Q: The target is a DUF3368 domain-containing protein from a Planctomycetota bacterium, and the binder is an 88-residue minibinder.

Target sequence: MSVVSNTSPLSHLSAIGKLEILREIYGEIVVPPAVAEELADRRQEHPLDVVVVPWIRVQSPIGPPPPTLSRFIHRGEEEAITLAIEMGAELLLIDERKGREEARRLRVPIAGVLGILLTARKRALIPSVAELIERLDRETDFWMSEKLIRMILRAAGEAGDR

Starting design: SLEERKEMTFFYFLDNLLSYYKEYEETGELSKEILFTDALTILVYIIERFNVEDLEVVINKAIESKSLEEAIEKLKKEPNLKVIIEDN

The two are predicted to dock like this:
């Protein structure tokens, strides 16, 4: 299974101490150089050097971005979408809104941290989604409304009602 | 395995629905496109008059389901949703 990742799913999972579940679900993950650079940035609260992660491979797109790709997305998103298309990736991991919009428009299959956590819960790789969702909300810029959180917990089978 | 593959497709579907809701909350706008996820999936259109309440119905039916197939069958039965499902 070929999976490319943008910055935010890796950053979010690393911030909550759950980066390893990506290996357990997907095996090897590919990131473009711009994403690796963003993750390793010293200005991050928790920099992640993906070069030392044996199941993450850094790979550059060979060709230019698709001509219809928006110029309003970040370089990491641009490289990740381009690479996913070139490789015929089965999945692009991405949480950034504008990047998700562009990937959908270009018919690139996507998932983000929410789908990863739900999959991990279903496979019993994590005992609960609720605690990790709370940490995401508190410790990252991945903000969720109380209503959205209730929907997520229902999807995980953790709501108690509804 | 085949079961793991179907499961992943279903959770991609759930992720996309929940993320559409999140994007709506962030922007006040609802996208007219729902992602087609792979060769075995069904493309669900958002019709011109599809609103956030319709999205919530779709989300609730998907959450109540144990598979993508079950979710689709429930959605086909919704009288107020104009869901167009296309085979690839």
């Amino acid at each position: 299974m070929s999976v490319v990742s943008n910055t935010s799913p890796l950053s979010h999972l690393s911030a909550i101490g759950k980066l390893e579940i990506l290996r357990e679900i997907y095996g090897e993950i590919v990131v473009p150089p711009a994403v690796a650079e963003e993750l390793a940035d010293r200005r991050q609260e928790h920099p992640l050097d993906v070069v030392v992660v044996p199941w993450i491979r850094v790979q550059s797109p060979i060709g230019p971005p698709p001509p219809t790709l928006s110029r309003f997305i970040h370089r990491g998103e641009e490289e990740a979408i381009t690479l996913a298309i070139e490789m015929g990736a089965e999945l692009l991991l991405i949480d950034e809104r504008k990047g998700r919009e562009e990937a959908r428009r270009l018919r690139v299959p996507i998932a983000g941290v929410l789908g990863i956590l739900l999959t991990a819960r279903k496979r019993a790789l994590i005992p609960s989604v609720a605690e990790l969702i709370e940490r995401l909300d508190r410790e990252t810029d991945f903000w969720m409304s109380e209503k959205l959180i209730r929907m997520i917990l229902r999807a995980a089978g953790e709501a108690g009602d509804r | 395995s085949l079961e793991e593959r179907k499961e992943m497709t279903f959770f991609y579907f759930l992720d996309n629905l929940l993320s559409y809701y999140k994007e709506y909350e962030e922007t006040g706008e609802l996208s007219k496109e729902i992602l087609f996820t792979d060769a075995l999936t069904i493309l669900v259109y958002i019709i011109e008059r599809f609103n956030v309440e319709d999205l919530e119905v779709v989300i609730n039916k998907a959450i109540e389901s144990k598979s993508l197939e079950e979710a689709i069958e429930k959605l086909k039965k919704e009288p107020n949703l104009k869901v167009i499902i296309e085979d690839n």

How does the design sit?

A: The structures and binding effects here are all computed predictions, not measurements. The binder's first helix runs along the target, with Phe11 against the target's Leu118 and Asp15 paired with the target's Arg100. The binder's Leu18 and Tyr21, joined by Ile59 and Ile63 from its second helix, gather around the target's Met151. This design is the initial template, the best so far against which each mutant is compared.

Q: The binder's Arg5, in the first helix, forms a salt bridge with the target's Glu90. What does Arg5 to Glu do?

A: It is predicted to strengthen binding, and Glu5 enters the template. The new residue has no lasting target contact, while the binder's Leu43 now rests on the target's Arg107. The contacts do not readily explain the gain.

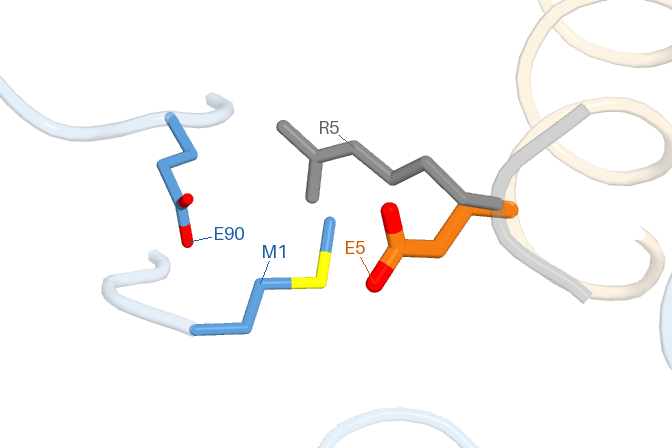
Arg5 to Glu near the target's Met1 and Glu90, with the old side chain gray, the new one orange and target residues blue. Each close-up shows one of several predicted models, with close polar atoms joined by dashes; the text goes by what most predictions agree on, which may be fewer bonds.

Q: What about Asn16 to Glu, Leu18 to Ile and Leu35 to Tyr together? Asn16 hydrogen-bonds to the backbone of the target's Ile110, Leu18 touches its Leu148, Met151 and Ile152, and Leu35, on a strand, meets its Arg104.

A: This mutant ranks far lower. It has no reliable placement on the target, and no single replacement can be blamed.

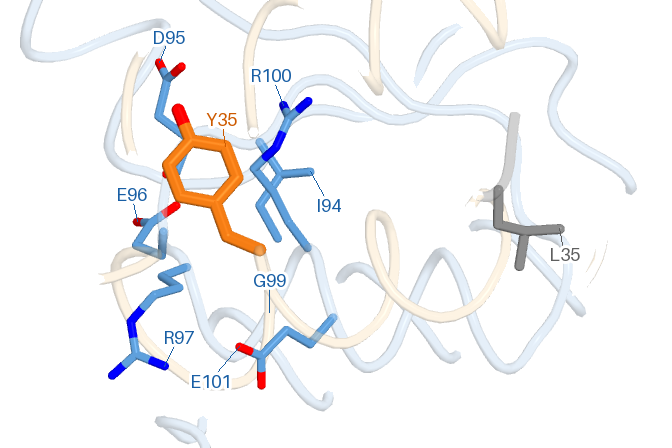
Leu35 to Tyr, overlaid on the template's pose, near target residues including Arg97, Arg100 and Glu101.

Q: The binder's Met8 lies against the target's Met1, Thr119 and Arg123. How does Met8 to Gln fare?

A: It is expected to be a much weaker binder. Gln8 only grazes the target's Met1, Tyr26 and Arg123, and the binder's Tyr20 leaves the target's Arg104. A polar amide probably substitutes poorly for methionine's greasy chain.

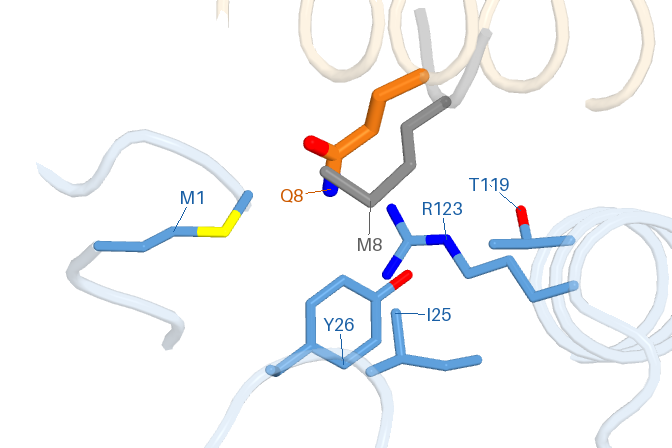
Met8 to Gln among the target's Met1, Tyr26, Thr119 and Arg123.

Q: And Leu35 to Glu alone, where the leucine leans on the target's Arg104?

A: It underperforms badly in silico. Glu35 still touches Arg104 but forms no salt bridge, and the binder's Asn16 and Tyr20 lose hydrogen bonds to the target. The position may need nonpolar packing more than an opposite charge.

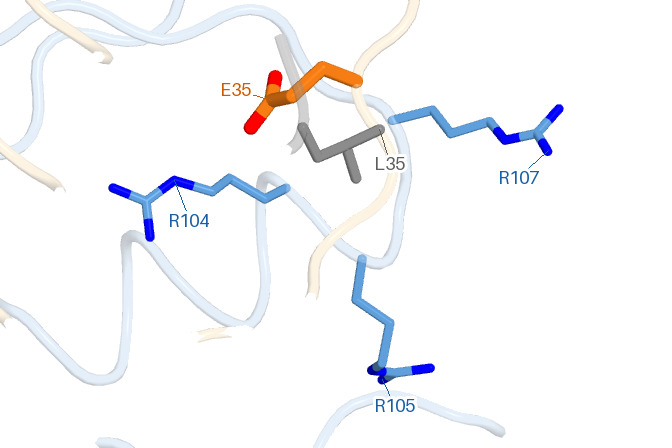
Leu35 to Glu beside the target's Arg104, Arg105 and Arg107.

Q: The binder's Tyr21 covers the target's Lys147, Leu148 and Met151. What happens with Tyr21 to Lys?

A: Predicted binding weakens sharply, and no dependable pose emerges. A positive charge may be unwelcome beside Lys147 and its hydrophobic neighbors.

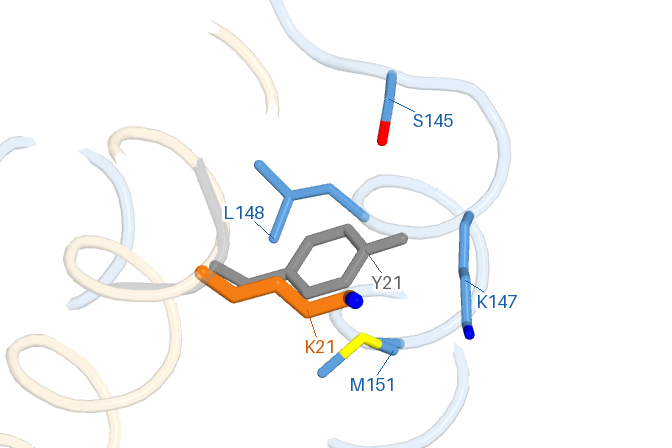
Tyr21 to Lys with the target's Ser145, Lys147, Leu148 and Met151.

Q: The binder's Asp15 pairs with the target's Arg100, touches its Ala111 and hydrogen-bonds to the backbone of its Gly112 and Gly115. How does Asp15 to Ile compare?

A: It ranks far worse, with no trustworthy pose. Isoleucine offers neither charge nor side-chain hydrogen bonds, so it probably leaves the arginine and those backbone groups without a partner.

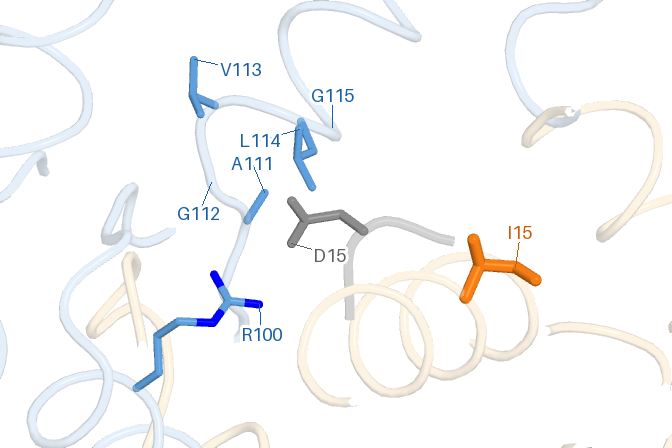
Asp15 to Ile, overlaid on the template's pose, near the target's Arg100, Gly112 and Gly115.

Q: Take Glu5 to Arg, Ala39 to Pro and Asn60 to Asp. Glu5 has no regular partner, Ala39 touches the target's Glu90 from a loop, and Asn60 hydrogen-bonds to the target's Arg154.

A: The ranking hardly moves, so the template stays. Arg5 finds no stable contact, Pro39 adds the target's Pro109, and Asp60 forms a salt bridge with Arg154. These additions may be minor or offset by other costs.

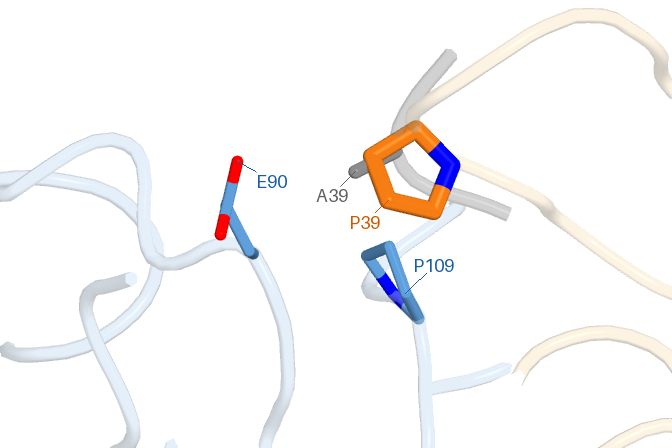
Ala39 to Pro beside the target's Glu90 and Pro109.

Q: What of Phe11 to Tyr, Tyr21 to Lys and Ala39 to Pro? Phe11 sits on the target's Leu118 and Lys122, Tyr21 on its Lys147, Leu148 and Met151, and Ala39 on its Glu90.

A: A much weaker binder is expected. The pose shifts, and none of the new residues keeps hold of the target. Lys21 is the likeliest cause, given its result alone.

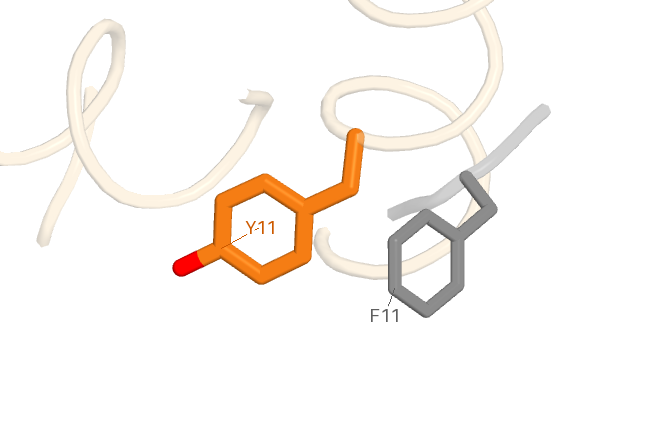
Phe11 to Tyr, with the old binder overlaid on the new pose and no target residue close enough to draw.

Q: Suppose Glu5 to Arg and Ala39 to Pro come with Ile42 to Gly. Ala39 touches the target's Glu90, while Glu5 and Ile42, on the second strand, have no persistent target contact.

A: This mutant outperforms the template in silico, and all three replacements carry forward. Arg5 regains its salt bridge with Glu90, Pro39 nestles against the target's Glu90, Leu91 and Pro109, and Gly42 stays out of contact. Glycine might let the strand and loop settle differently, but its effect is not isolated.

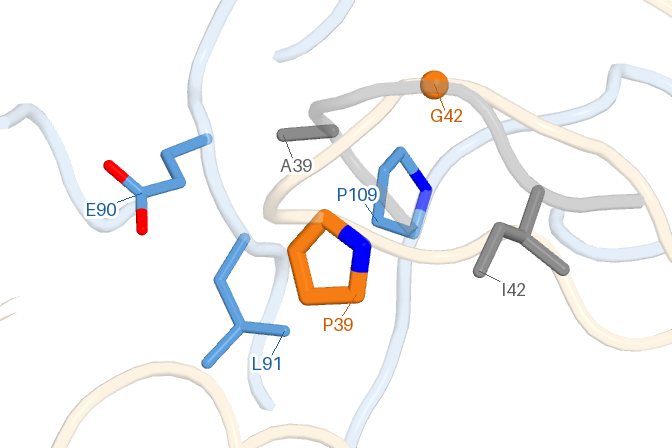
Ala39 to Pro and Ile42 to Gly, with the target's Glu90, Leu91 and Pro109.

Q: The binder's Leu14 touches the target's Leu118. What does Leu14 to Glu bring?

A: Predicted binding is essentially unchanged, and the template is kept. Glu14 only brushes the target's Leu118 and Ala155, suggesting a peripheral position.

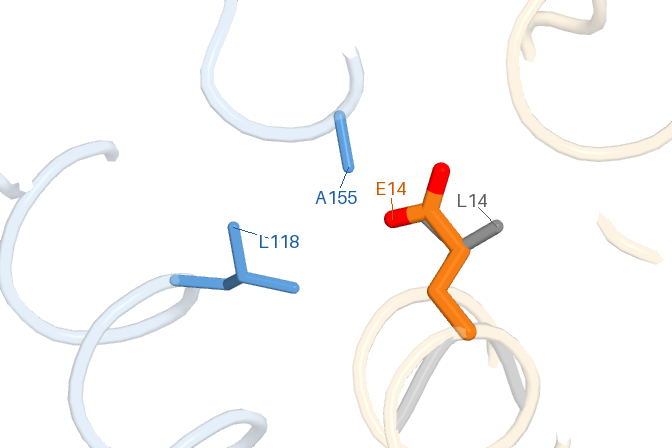
Leu14 to Glu near the target's Leu118 and Ala155.

Q: Consider Phe11 to Tyr, Asp15 to Glu and Pro39 to Ser. Phe11 meets the target's Leu118, Thr119 and Lys122, Asp15 holds its Arg100 and glycine backbones, and Pro39 meets its Glu90, Leu91 and Pro109.

A: The mutant ranks about level and is not adopted. Tyr11 retains Leu118 and Lys122, and Ser39 hydrogen-bonds to the Glu90 backbone. Glu15 keeps the Arg100 salt bridge and Gly112 hydrogen bond, though it approaches the target's like-charged Asp95. Preserving the acid probably helps.

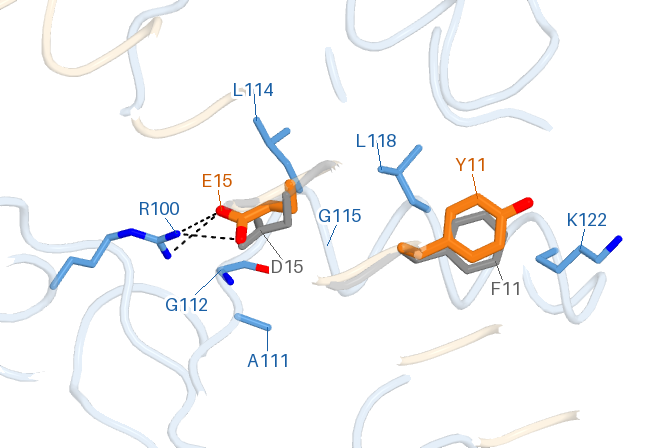
Asp15 to Glu and Phe11 to Tyr, with the target's Arg100, Gly112, Leu118 and Lys122.

Q: How about Asp15 to Gln, Tyr20 to Gln and Ile63 to Glu? Asp15 pairs with the target's Arg100, Tyr20 lies on its Arg104, and Ile63 touches its Met151, Arg154 and Ala155.

A: Together they are predicted to weaken binding greatly. Gln15 hydrogen-bonds to Arg100 without a salt bridge, Gln20 still touches Arg104, and Glu63 trades its packing for a salt bridge with Arg154. Losing the charge at 15 or the hydrophobic cover at 63 could each be responsible.

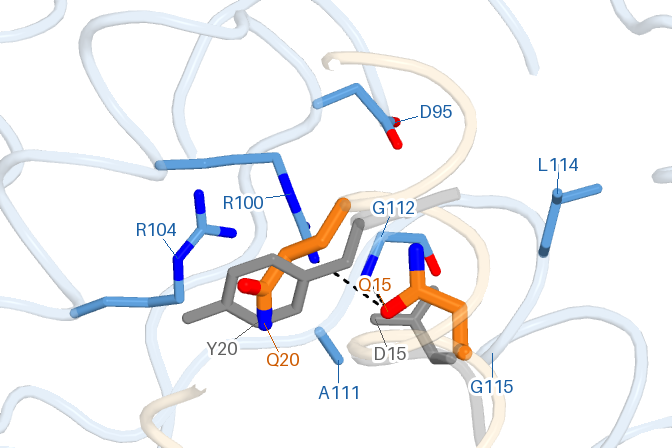
Asp15 to Gln and Tyr20 to Gln, with the target's Arg100, Arg104 and Gly112.

Q: Does Phe11 to Leu matter, given the ring's contacts with the target's Leu118, Thr119 and Lys122?

A: It performs much like the template in silico and is left out. Leu11 reaches the same residues, so an aromatic ring seems unnecessary.

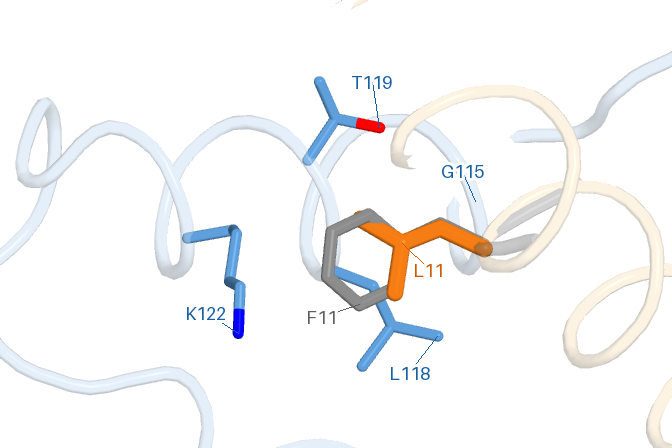
Phe11 to Leu against the target's Leu118, Thr119 and Lys122.

Q: The binder's Glu26 just skims the target's Arg97 and Trp143. What about Glu26 to Tyr?

A: It ranks no better or worse, so Glu26 stays. The tyrosine scarcely reaches Arg97, probably lying too far out to matter.

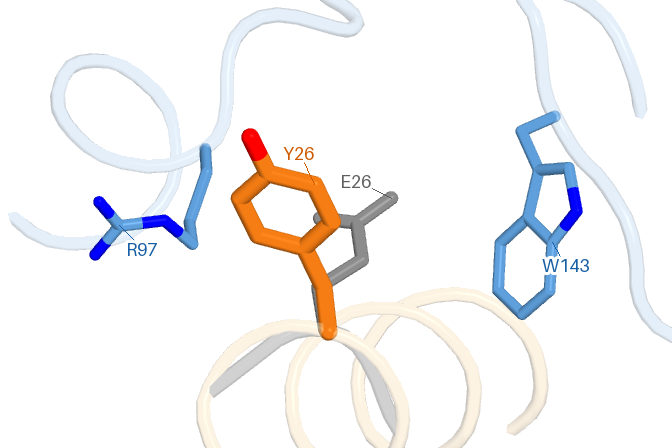
Glu26 to Tyr near the target's Arg97 and Trp143.

Q: Now take Arg5 to Gly, Tyr20 to Arg and Tyr21 to Gly. Arg5 pairs with the target's Glu90, Tyr20 rests on its Arg104, and Tyr21 covers its Lys147, Leu148 and Met151.

A: Expected binding is about the same, and the template stands. Gly5 loses the salt bridge, Arg20 sits near the like-charged Arg104, and Gly21 hardly reaches Leu148, which the binder's Glu25 now touches. Since the ring at 21 can go in this combination, the earlier trouble may come from lysine itself.

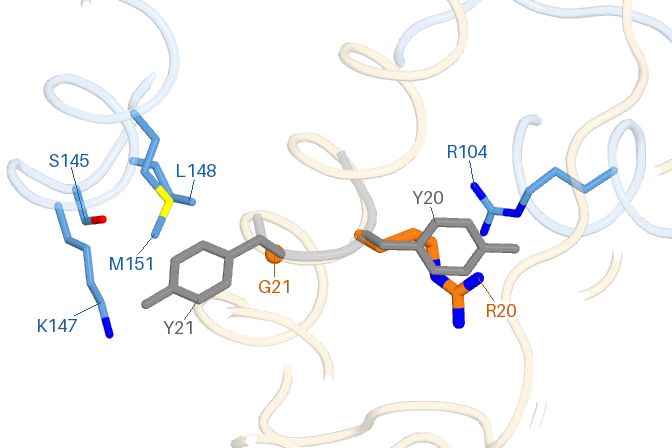
Tyr21 to Gly and Tyr20 to Arg, with the target's Arg104, Lys147, Leu148 and Met151.

Q: The binder's Ser19 hydrogen-bonds to the target's Arg100 and Arg104. And Ser19 to Gln?

A: The ranking is similar, so serine remains. Gln19 hydrogen-bonds to the target's Asp95 and Arg100, apparently an even exchange of polar partners.

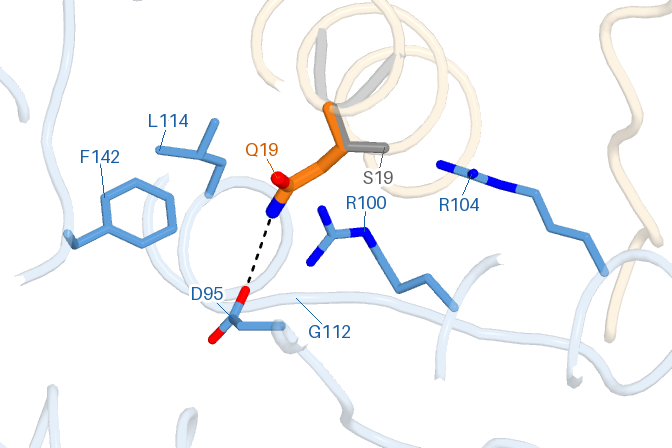
Ser19 to Gln near the target's Asp95, Arg100 and Arg104.

Q: What does Leu18 to Phe do, where leucine meets the target's Leu148, Met151 and Ile152?

A: It ranks alongside the template without displacing it. Phe18 also reaches the target's Leu114 and Ala155, but the binder's Glu23 loses its salt bridge with the target's Arg100. The patch seems to accept a larger group without rewarding it.

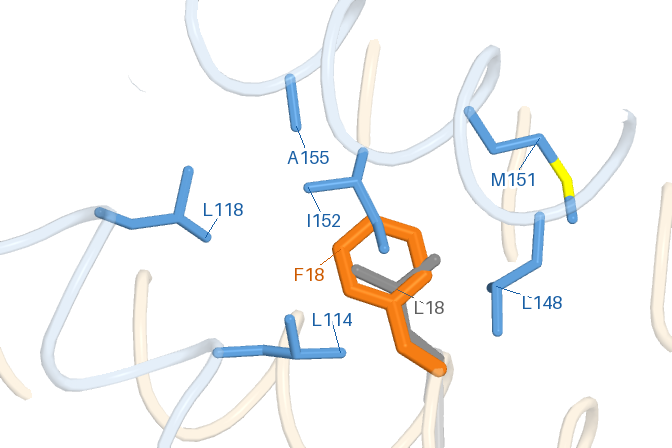
Leu18 to Phe among the target's Leu114, Leu148, Met151, Ile152 and Ala155.

Q: And Glu23 to Arg, Glu25 to Lys and Ile63 to Leu? Glu23 pairs with the target's Arg100 and Arg104 near its Glu101, Glu25 hydrogen-bonds to its Ser145, and Ile63 touches its Met151, Arg154 and Ala155.

A: Little change in binding is predicted, and the template holds. Arg23 pairs with Glu101 instead, Lys25 only grazes Ser145, and Leu63 keeps Arg154 and Ala155. With both charges on offer, the target may accommodate either at binder position 23.

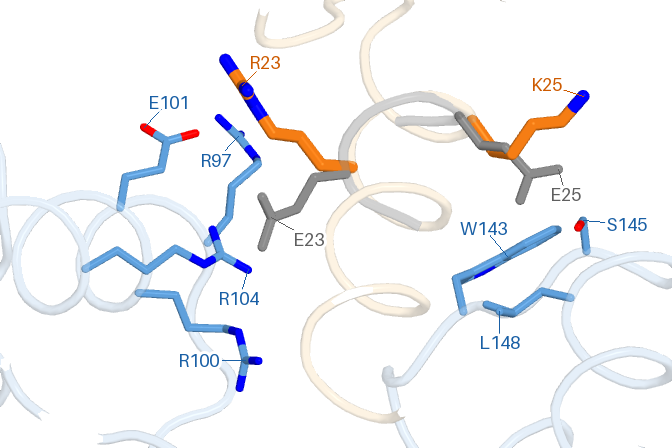
Glu23 to Arg and Glu25 to Lys, with the target's Arg100, Glu101, Arg104 and Ser145.

Q: Which design is best overall?

A: The one carrying Ala39 to Pro and Ile42 to Gly, with Arg5 restored. It ranks far higher than the start, and its predicted interface is confident.

Final sequence: SLEERKEMTFFYFLDNLLSYYKEYEETGELSKEILFTDPLTGLVYIIERFNVEDLEVVINKAIESKSLEEAIEKLKKEPNLKVIIEDN

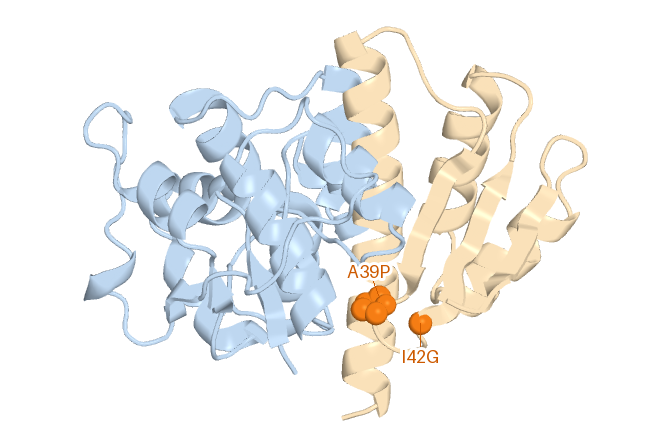
The final complex, target pale blue and binder pale orange, with side chains that differ from the start as orange spheres.

Q: What does this target want from a binder?

A: The predictions favor an acid at binder position 15, facing the target's Arg100 and the backbone around its Gly112. They favor nonpolar side chains at binder positions 8 and 35, and at 11 against the target's Leu118. Leucine or phenylalanine at 18, probably helped by a hydrophobic residue at 63, suits the patch around the target's Met151. Pro39 and Gly42 belong to the best combination, though neither is shown to help alone.

Binder positions 5, 14, 19, 23 and 26 appear more forgiving. The predictions argue against isoleucine at 15, glutamine at 8, glutamate at 35 and lysine at 21, and a nearby target arginine is not reason enough to replace a hydrophobic residue with an acid.